Recognition of a helix-turn-helix protein by a nanobody

The target was a helix-turn-helix domain-containing protein from Coriobacteriia, possibly one domain of the full protein. Its site combined helical and strand surfaces, with arginines lying among aromatic and aliphatic side chains.

Target sequence: MGEATTTETKSLRSMSELVTVRQVADCLPISRATIYNLIKDGKLKAVRVRGRMLLLNRDEVCAYFGL

Starting nanobody: QVQLQESGGGLVQAGGSLRLSCAASGGTISSYIMAWFRQAPGKAREFAAGISRSGGTTDYEDSVKGRFTISRDNAKNTMYLQMNSLKPEDTAVYYCAADYDDDDYPPPIEGLYAYWGKGTQVTVSS

The nanobody engaged the site through its CDR3 loop, which rested on target Y36 and paired aspartates with target R22, R32 and R48. Numbering is sequential along each chain and follows no antibody scheme. All structures and binding outcomes here were computed rather than measured.

Trial 1. The binder substitutions were D to G at position 59, in CDR2, and D to K at position 103. D59 had grazed target A33, while D103 had formed salt bridges with target R22 and R32 and a hydrogen bond with Y36. The predicted binding call was a loss. No reliable pose emerged, plausibly because lysine brought positive charge toward the arginines.

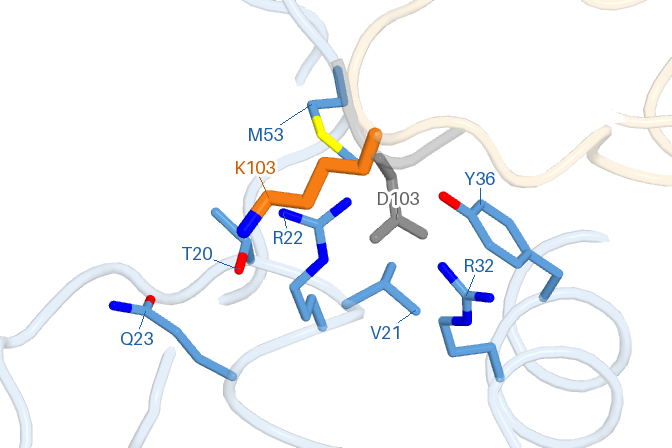
D to K at position 103, overlaid on the earlier pose near target R22, R32 and Y36, with the old side chain gray, the new one orange and the target blue. Here and below, any dashes link polar atoms that lie close in one sampled model; the discussion ignores those that don't recur across predictions.

Trial 2. The substitutions were D to L at position 101 and P to T at position 107. D101 had only brushed target Y36, whereas P107 had rested against it. The pair pushed predicted binding sharply upward, and this variant became the current lead. Both new residues packed against Y36, as did binder D103, which lost its contacts with target R22. Binder D102 gained packing and a backbone hydrogen bond with target R52. Leucine probably suited the aromatic ring better than a carboxylate, and removing proline may have let the loop resettle.

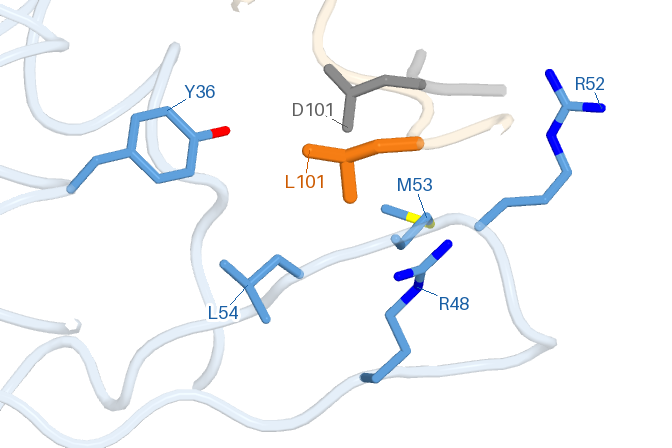
D to L at position 101, with target Y36, R52 and L54.

Trial 3. This trial combined D to K at position 99, D to Y at position 104 and L to F at position 112. On the target, D99 had paired with R48, D104 had grazed R32, and L112 had contacted R48 and L54. For modelled binding, the set was very harmful. The complex could not be placed with confidence; repulsion between lysine and R48 was one likely contributor.

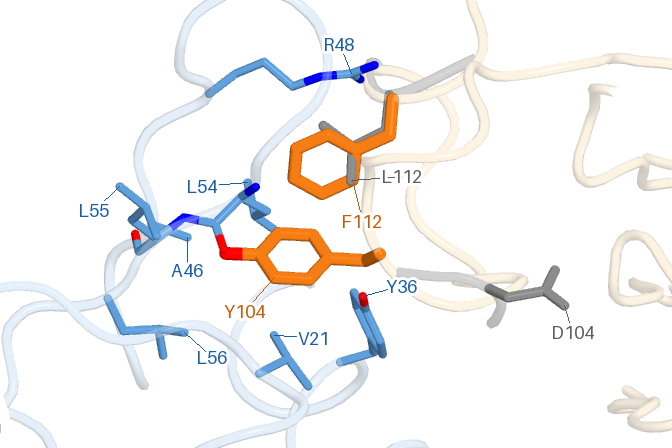
L to F at position 112 and D to Y at position 104, overlaid on the earlier pose near target Y36, R48 and L54.

Trial 4. The substitutions were Y to Q at position 100, Y to W at position 105 and I to W at position 109. On the target, Y100 had lain against R52, Y105 against R32, A33 and Y36, and I109 against I39 and K40. The predicted effect was strongly detrimental. All those contacts persisted, and W109 also reached target L54, so the contacts did not explain the loss.

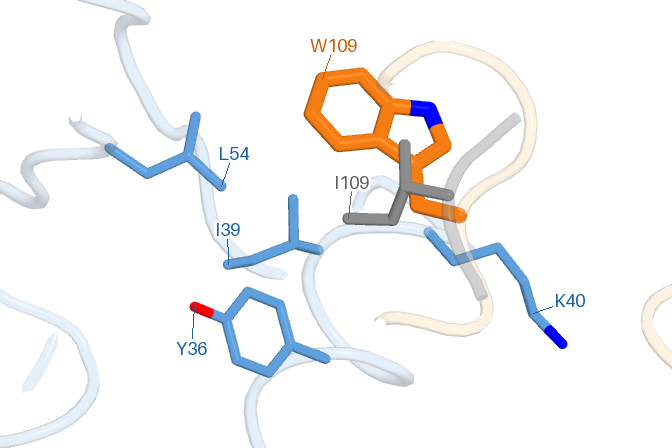
I to W at position 109, with target I39, K40 and L54.

Trial 5. The binder received D to R at position 99, Y to R at position 100 and I to V at position 109. The old residues had met target R48, R52 and the I39 and K40 patch, respectively. In sum, the prediction was a large setback. No dependable pose was found, perhaps because the added arginines faced an already positive strand surface.

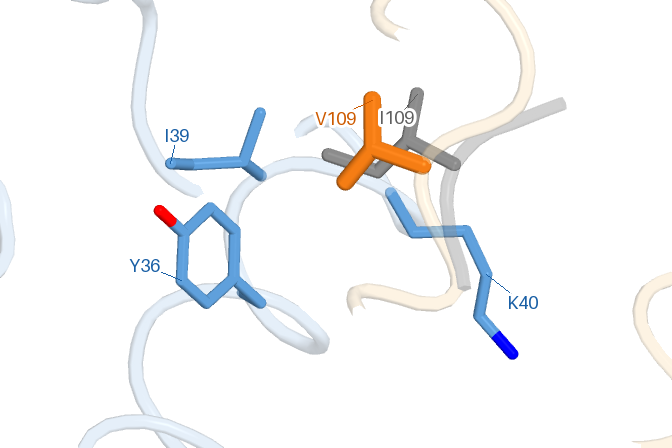
I to V at position 109, with target Y36, I39 and K40.

Trial 6. The substitutions were T to S at position 28, Y to D at position 100 and D to Y at position 102. T28, in CDR1, had made no steady contact. Y100 had leaned on target R52, and D102 had packed against target R52 and M53, with a salt bridge and backbone hydrogen bond to R52. The computed binding call was a gain, and all three passed into the current lead. D100 formed salt bridges with target R48 and R52, plus a backbone hydrogen bond to R52. Y102 kept the packing and backbone bond without the salt bridge, and S28 still lacked a steady partner. The acid had in effect moved along the loop, probably to a better place between the arginines.

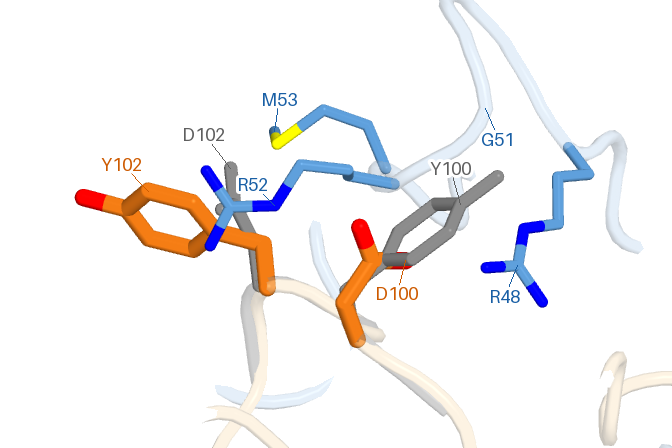
D to Y at position 102 and Y to D at position 100, with target R48, R52 and M53.

Trial 7. This trial joined D to N at position 99, D to N at position 104 and T to G at position 107. On the target, D99 had paired with R48, D104 had skimmed R32, and T107 had rested on Y36. Together they drove expected binding far downward. The pose became uncertain. Asparagine preserves shape but not charge, so weaker attraction was a plausible cause, as was a loop loosened by glycine.

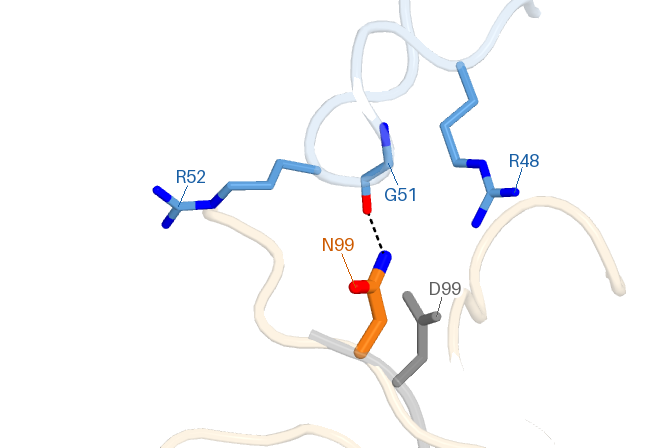
D to N at position 99, with target R48, G51 and R52.

Trial 8. The substitutions were R to M at position 53, D to E at position 99 and Y to K at position 102. Binder R53 had sat near the like-charged target R52, D99 had paired with target R48, and Y102 had covered target R52 and M53. For predicted binding, the combination was very harmful. Binder M53 made no steady contact. E99 kept its salt bridge, but binder D100 lost its own to R48. K102 retained the backbone bond, lost the packing and placed positive charge beside R52. These costs apparently outweighed any repulsion relieved at position 53.

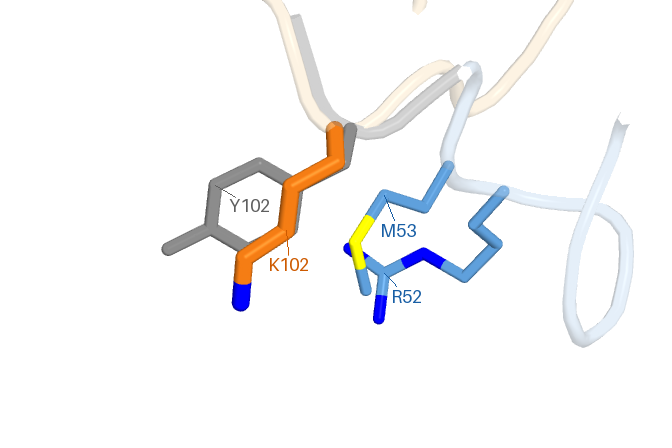
Y to K at position 102, with target R52 and M53.

Trial 9. The binder received D to L at position 100 and Y to V at position 105. D100 had bridged target R48 and R52, and Y105 had spanned target R32, A33 and Y36. The modelled effect was strongly detrimental. No credible pose remained, possibly because leucine could not pair with arginine and valine offered the helix less surface.

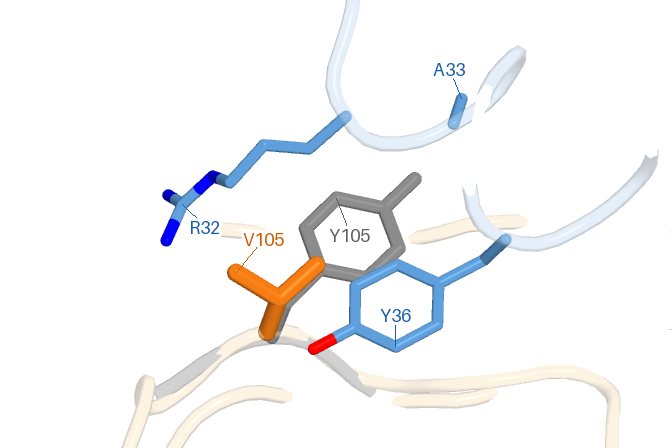
Y to V at position 105, overlaid on the earlier pose near target R32, A33 and Y36.

Trial 10. The substitutions were D to G at position 100, L to G at position 101 and Y to F at position 105. On the target, D100 had held R48 and R52, L101 had touched Y36, and Y105 had covered R32, A33 and Y36. The prediction amounted to a large setback. F105 kept its packing, but the glycines only grazed R52. Binder D99 lost its salt bridge and Y102 its hold on R52, although G111 and L112 gained contacts with target R48. Adjacent glycines may have left the loop too flexible to position their neighbors.

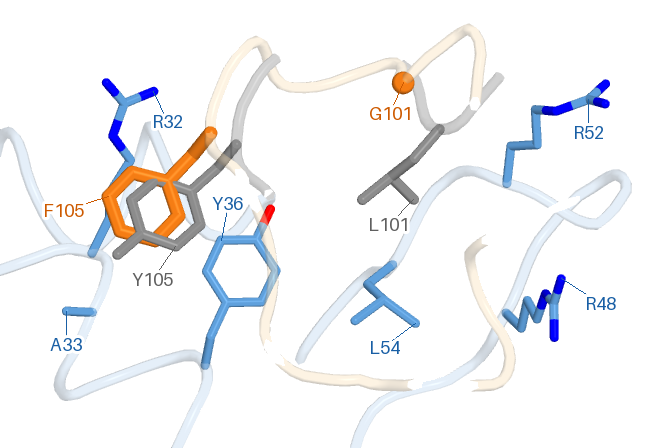
Y to F at position 105 and L to G at position 101, with target R32, Y36 and R52.

Trial 11. This trial paired D to A at position 59 with Y to A at position 105. D59 had brushed target A33, while Y105 had lain across target R32, A33 and Y36. The predicted binding call was a large loss. The pose was unresolved. Removal of the ring seemed the likelier cause, although it was not tested alone.

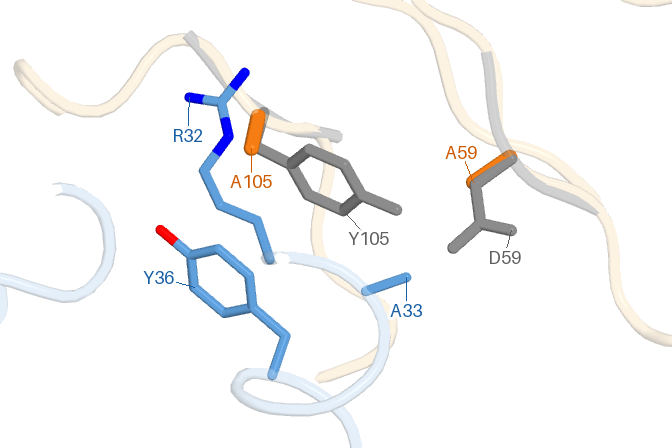
Y to A at position 105 and D to A at position 59, overlaid on the earlier pose near target R32, A33 and Y36.

Trial 12. The substitutions were Y to V at position 102, Y to Q at position 105 and L to V at position 112. On the target, Y102 had met R52 and M53, Y105 the helix bearing Y36, and L112 both R48 and L54. The set pushed computed binding steeply downward. No trustworthy pose emerged; the smaller side chains presumably gave up too much packing.

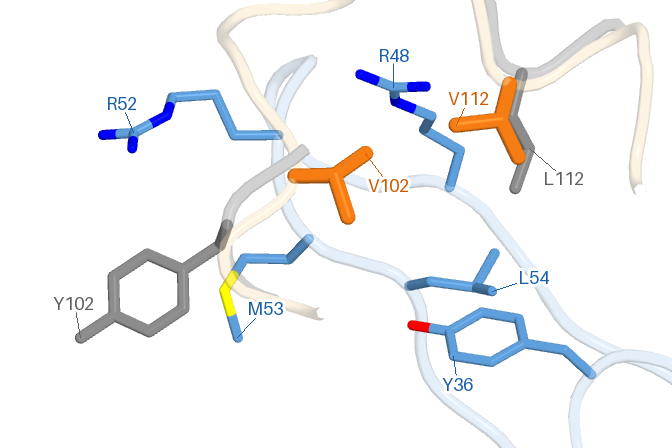
Y to V at position 102 and L to V at position 112, overlaid on the earlier pose near target R52, M53 and L54.

Trial 13. The binder received R to Q at position 53 and D to A at position 100. R53 had lain near target R52, and D100 had bridged target R48 and R52. For expected binding, the pair was harmful. Q53 made no steady contact, and A100 kept only the backbone hydrogen bond. Losing the salt bridges probably cost more than easing the repulsion returned.

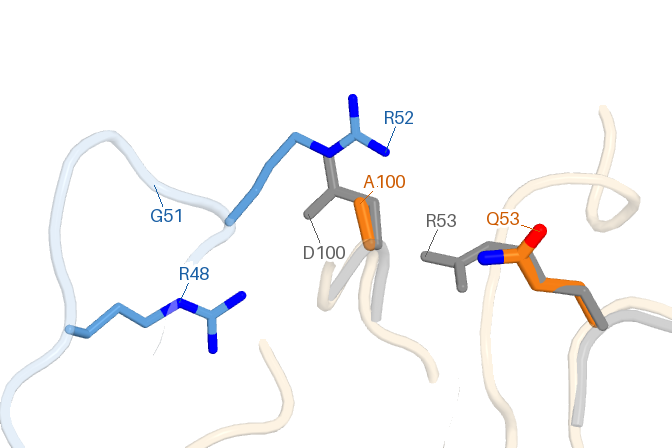
D to A at position 100 and R to Q at position 53, with target R48 and R52.

Trial 14. The substitutions were D to R at position 103 and P to V at position 108. D103 had paired with target R32 and hydrogen-bonded to Y36, and P108 had rested on target Y36 and K40. The predicted effect was severely detrimental. No reliable complex was obtained. Charge reversal beside R32 and the loss of proline's rigidity may both have contributed.

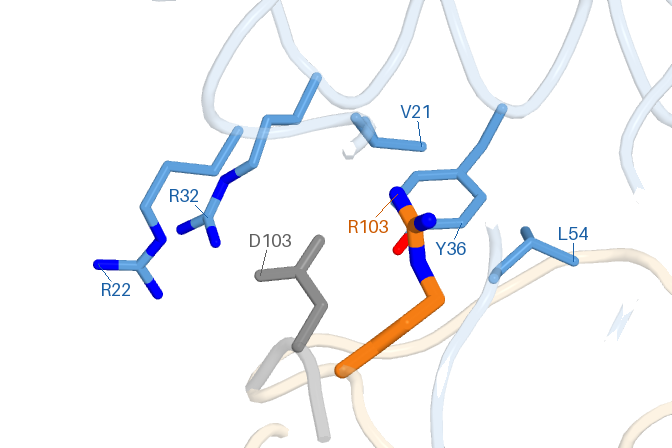
D to R at position 103, overlaid on the earlier pose near target R22, R32 and Y36.

Trial 15. This trial combined D to E at position 100 with D to L at position 103. D100 had engaged target R48 and R52, and D103 target R32 and Y36. Overall, the modelled result was a large setback. The pose was again uncertain. Leucine could not replace the polar bonds, and glutamate may have carried its charge too far out.

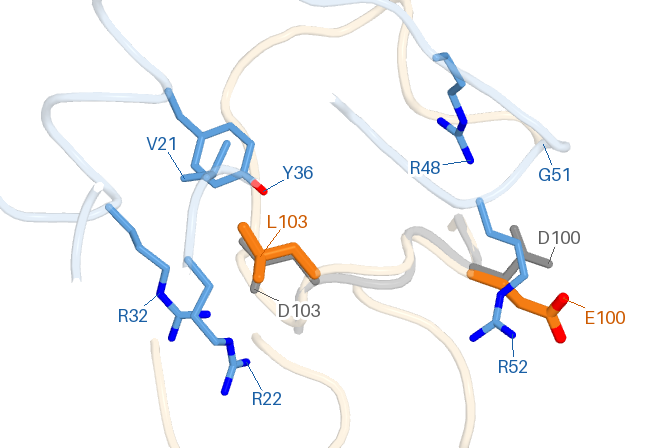
D to L at position 103 and D to E at position 100, overlaid on the earlier pose near target R32, Y36, R48 and R52.

Trial 16. The substitutions were D to L at position 59, Y to W at position 102 and D to Y at position 103. On the target, D59 had grazed A33, Y102 had covered R52 and M53, and D103 had bonded to R32 and Y36. The computed binding call was a heavy loss. No convincing pose appeared, suggesting that added bulk was a poor exchange for negative charge.

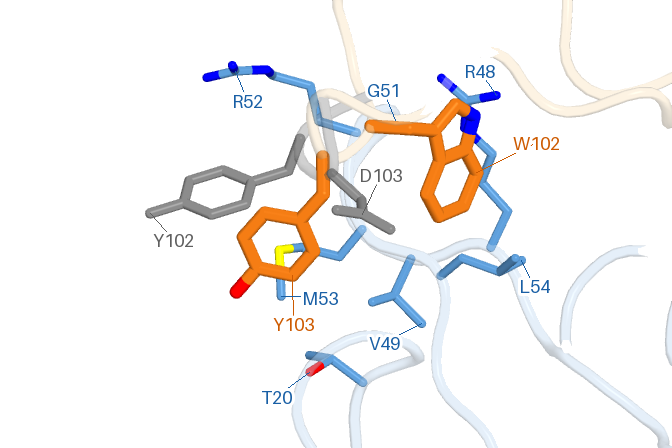
D to Y at position 103 and Y to W at position 102, overlaid on the earlier pose near target R48, R52 and M53.

Trial 17. The binder received D to T at position 103 and D to N at position 104. D103 had bonded to target R32 and Y36, while D104 had only skimmed R32. The pair sent predicted binding far downward. The nanobody could not be placed reliably, plausibly because both acids near R32 were gone.

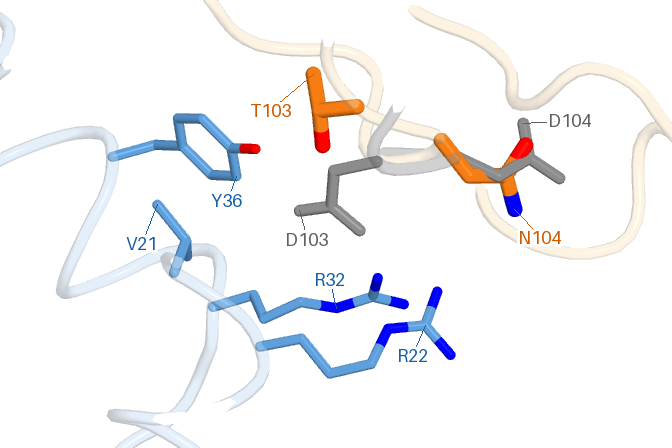
D to T at position 103 and D to N at position 104, overlaid on the earlier pose near target R22, R32 and Y36.

The best design was the lead from trial 6, carrying S28, D100, L101, Y102 and T107. It was predicted to bind far better than the starting nanobody, with moderate confidence in the modelled interface.

Final sequence: QVQLQESGGGLVQAGGSLRLSCAASGGSISSYIMAWFRQAPGKAREFAAGISRSGGTTDYEDSVKGRFTISRDNAKNTMYLQMNSLKPEDTAVYYCAADDLYDDYPTPIEGLYAYWGKGTQVTVSS

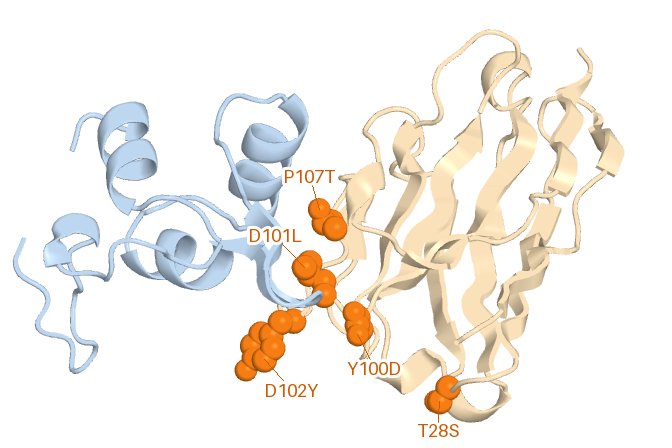
The final complex, with the target pale blue, the binder pale orange and the side chains that differ from the start as orange spheres.

The predictions favored a CDR3 that met the target's arginines with short acids and surrounded target Y36 with packing groups, although no substitution was tested alone. Aspartates at binder positions 99, 100 and 103 served target R48, R52 and R32. Binder L101, Y105, T107 and P108 gathered around Y36, and Y102 lay against target R52 and M53. Aliphatic side chains completed the interface, with I109 on target I39 and K40 and L112 on target L54. The predictions disfavored variants that neutralized, reversed or lengthened those three aspartates, replaced the tyrosines at 102 or 105, or introduced glycine or positive charge into the loop.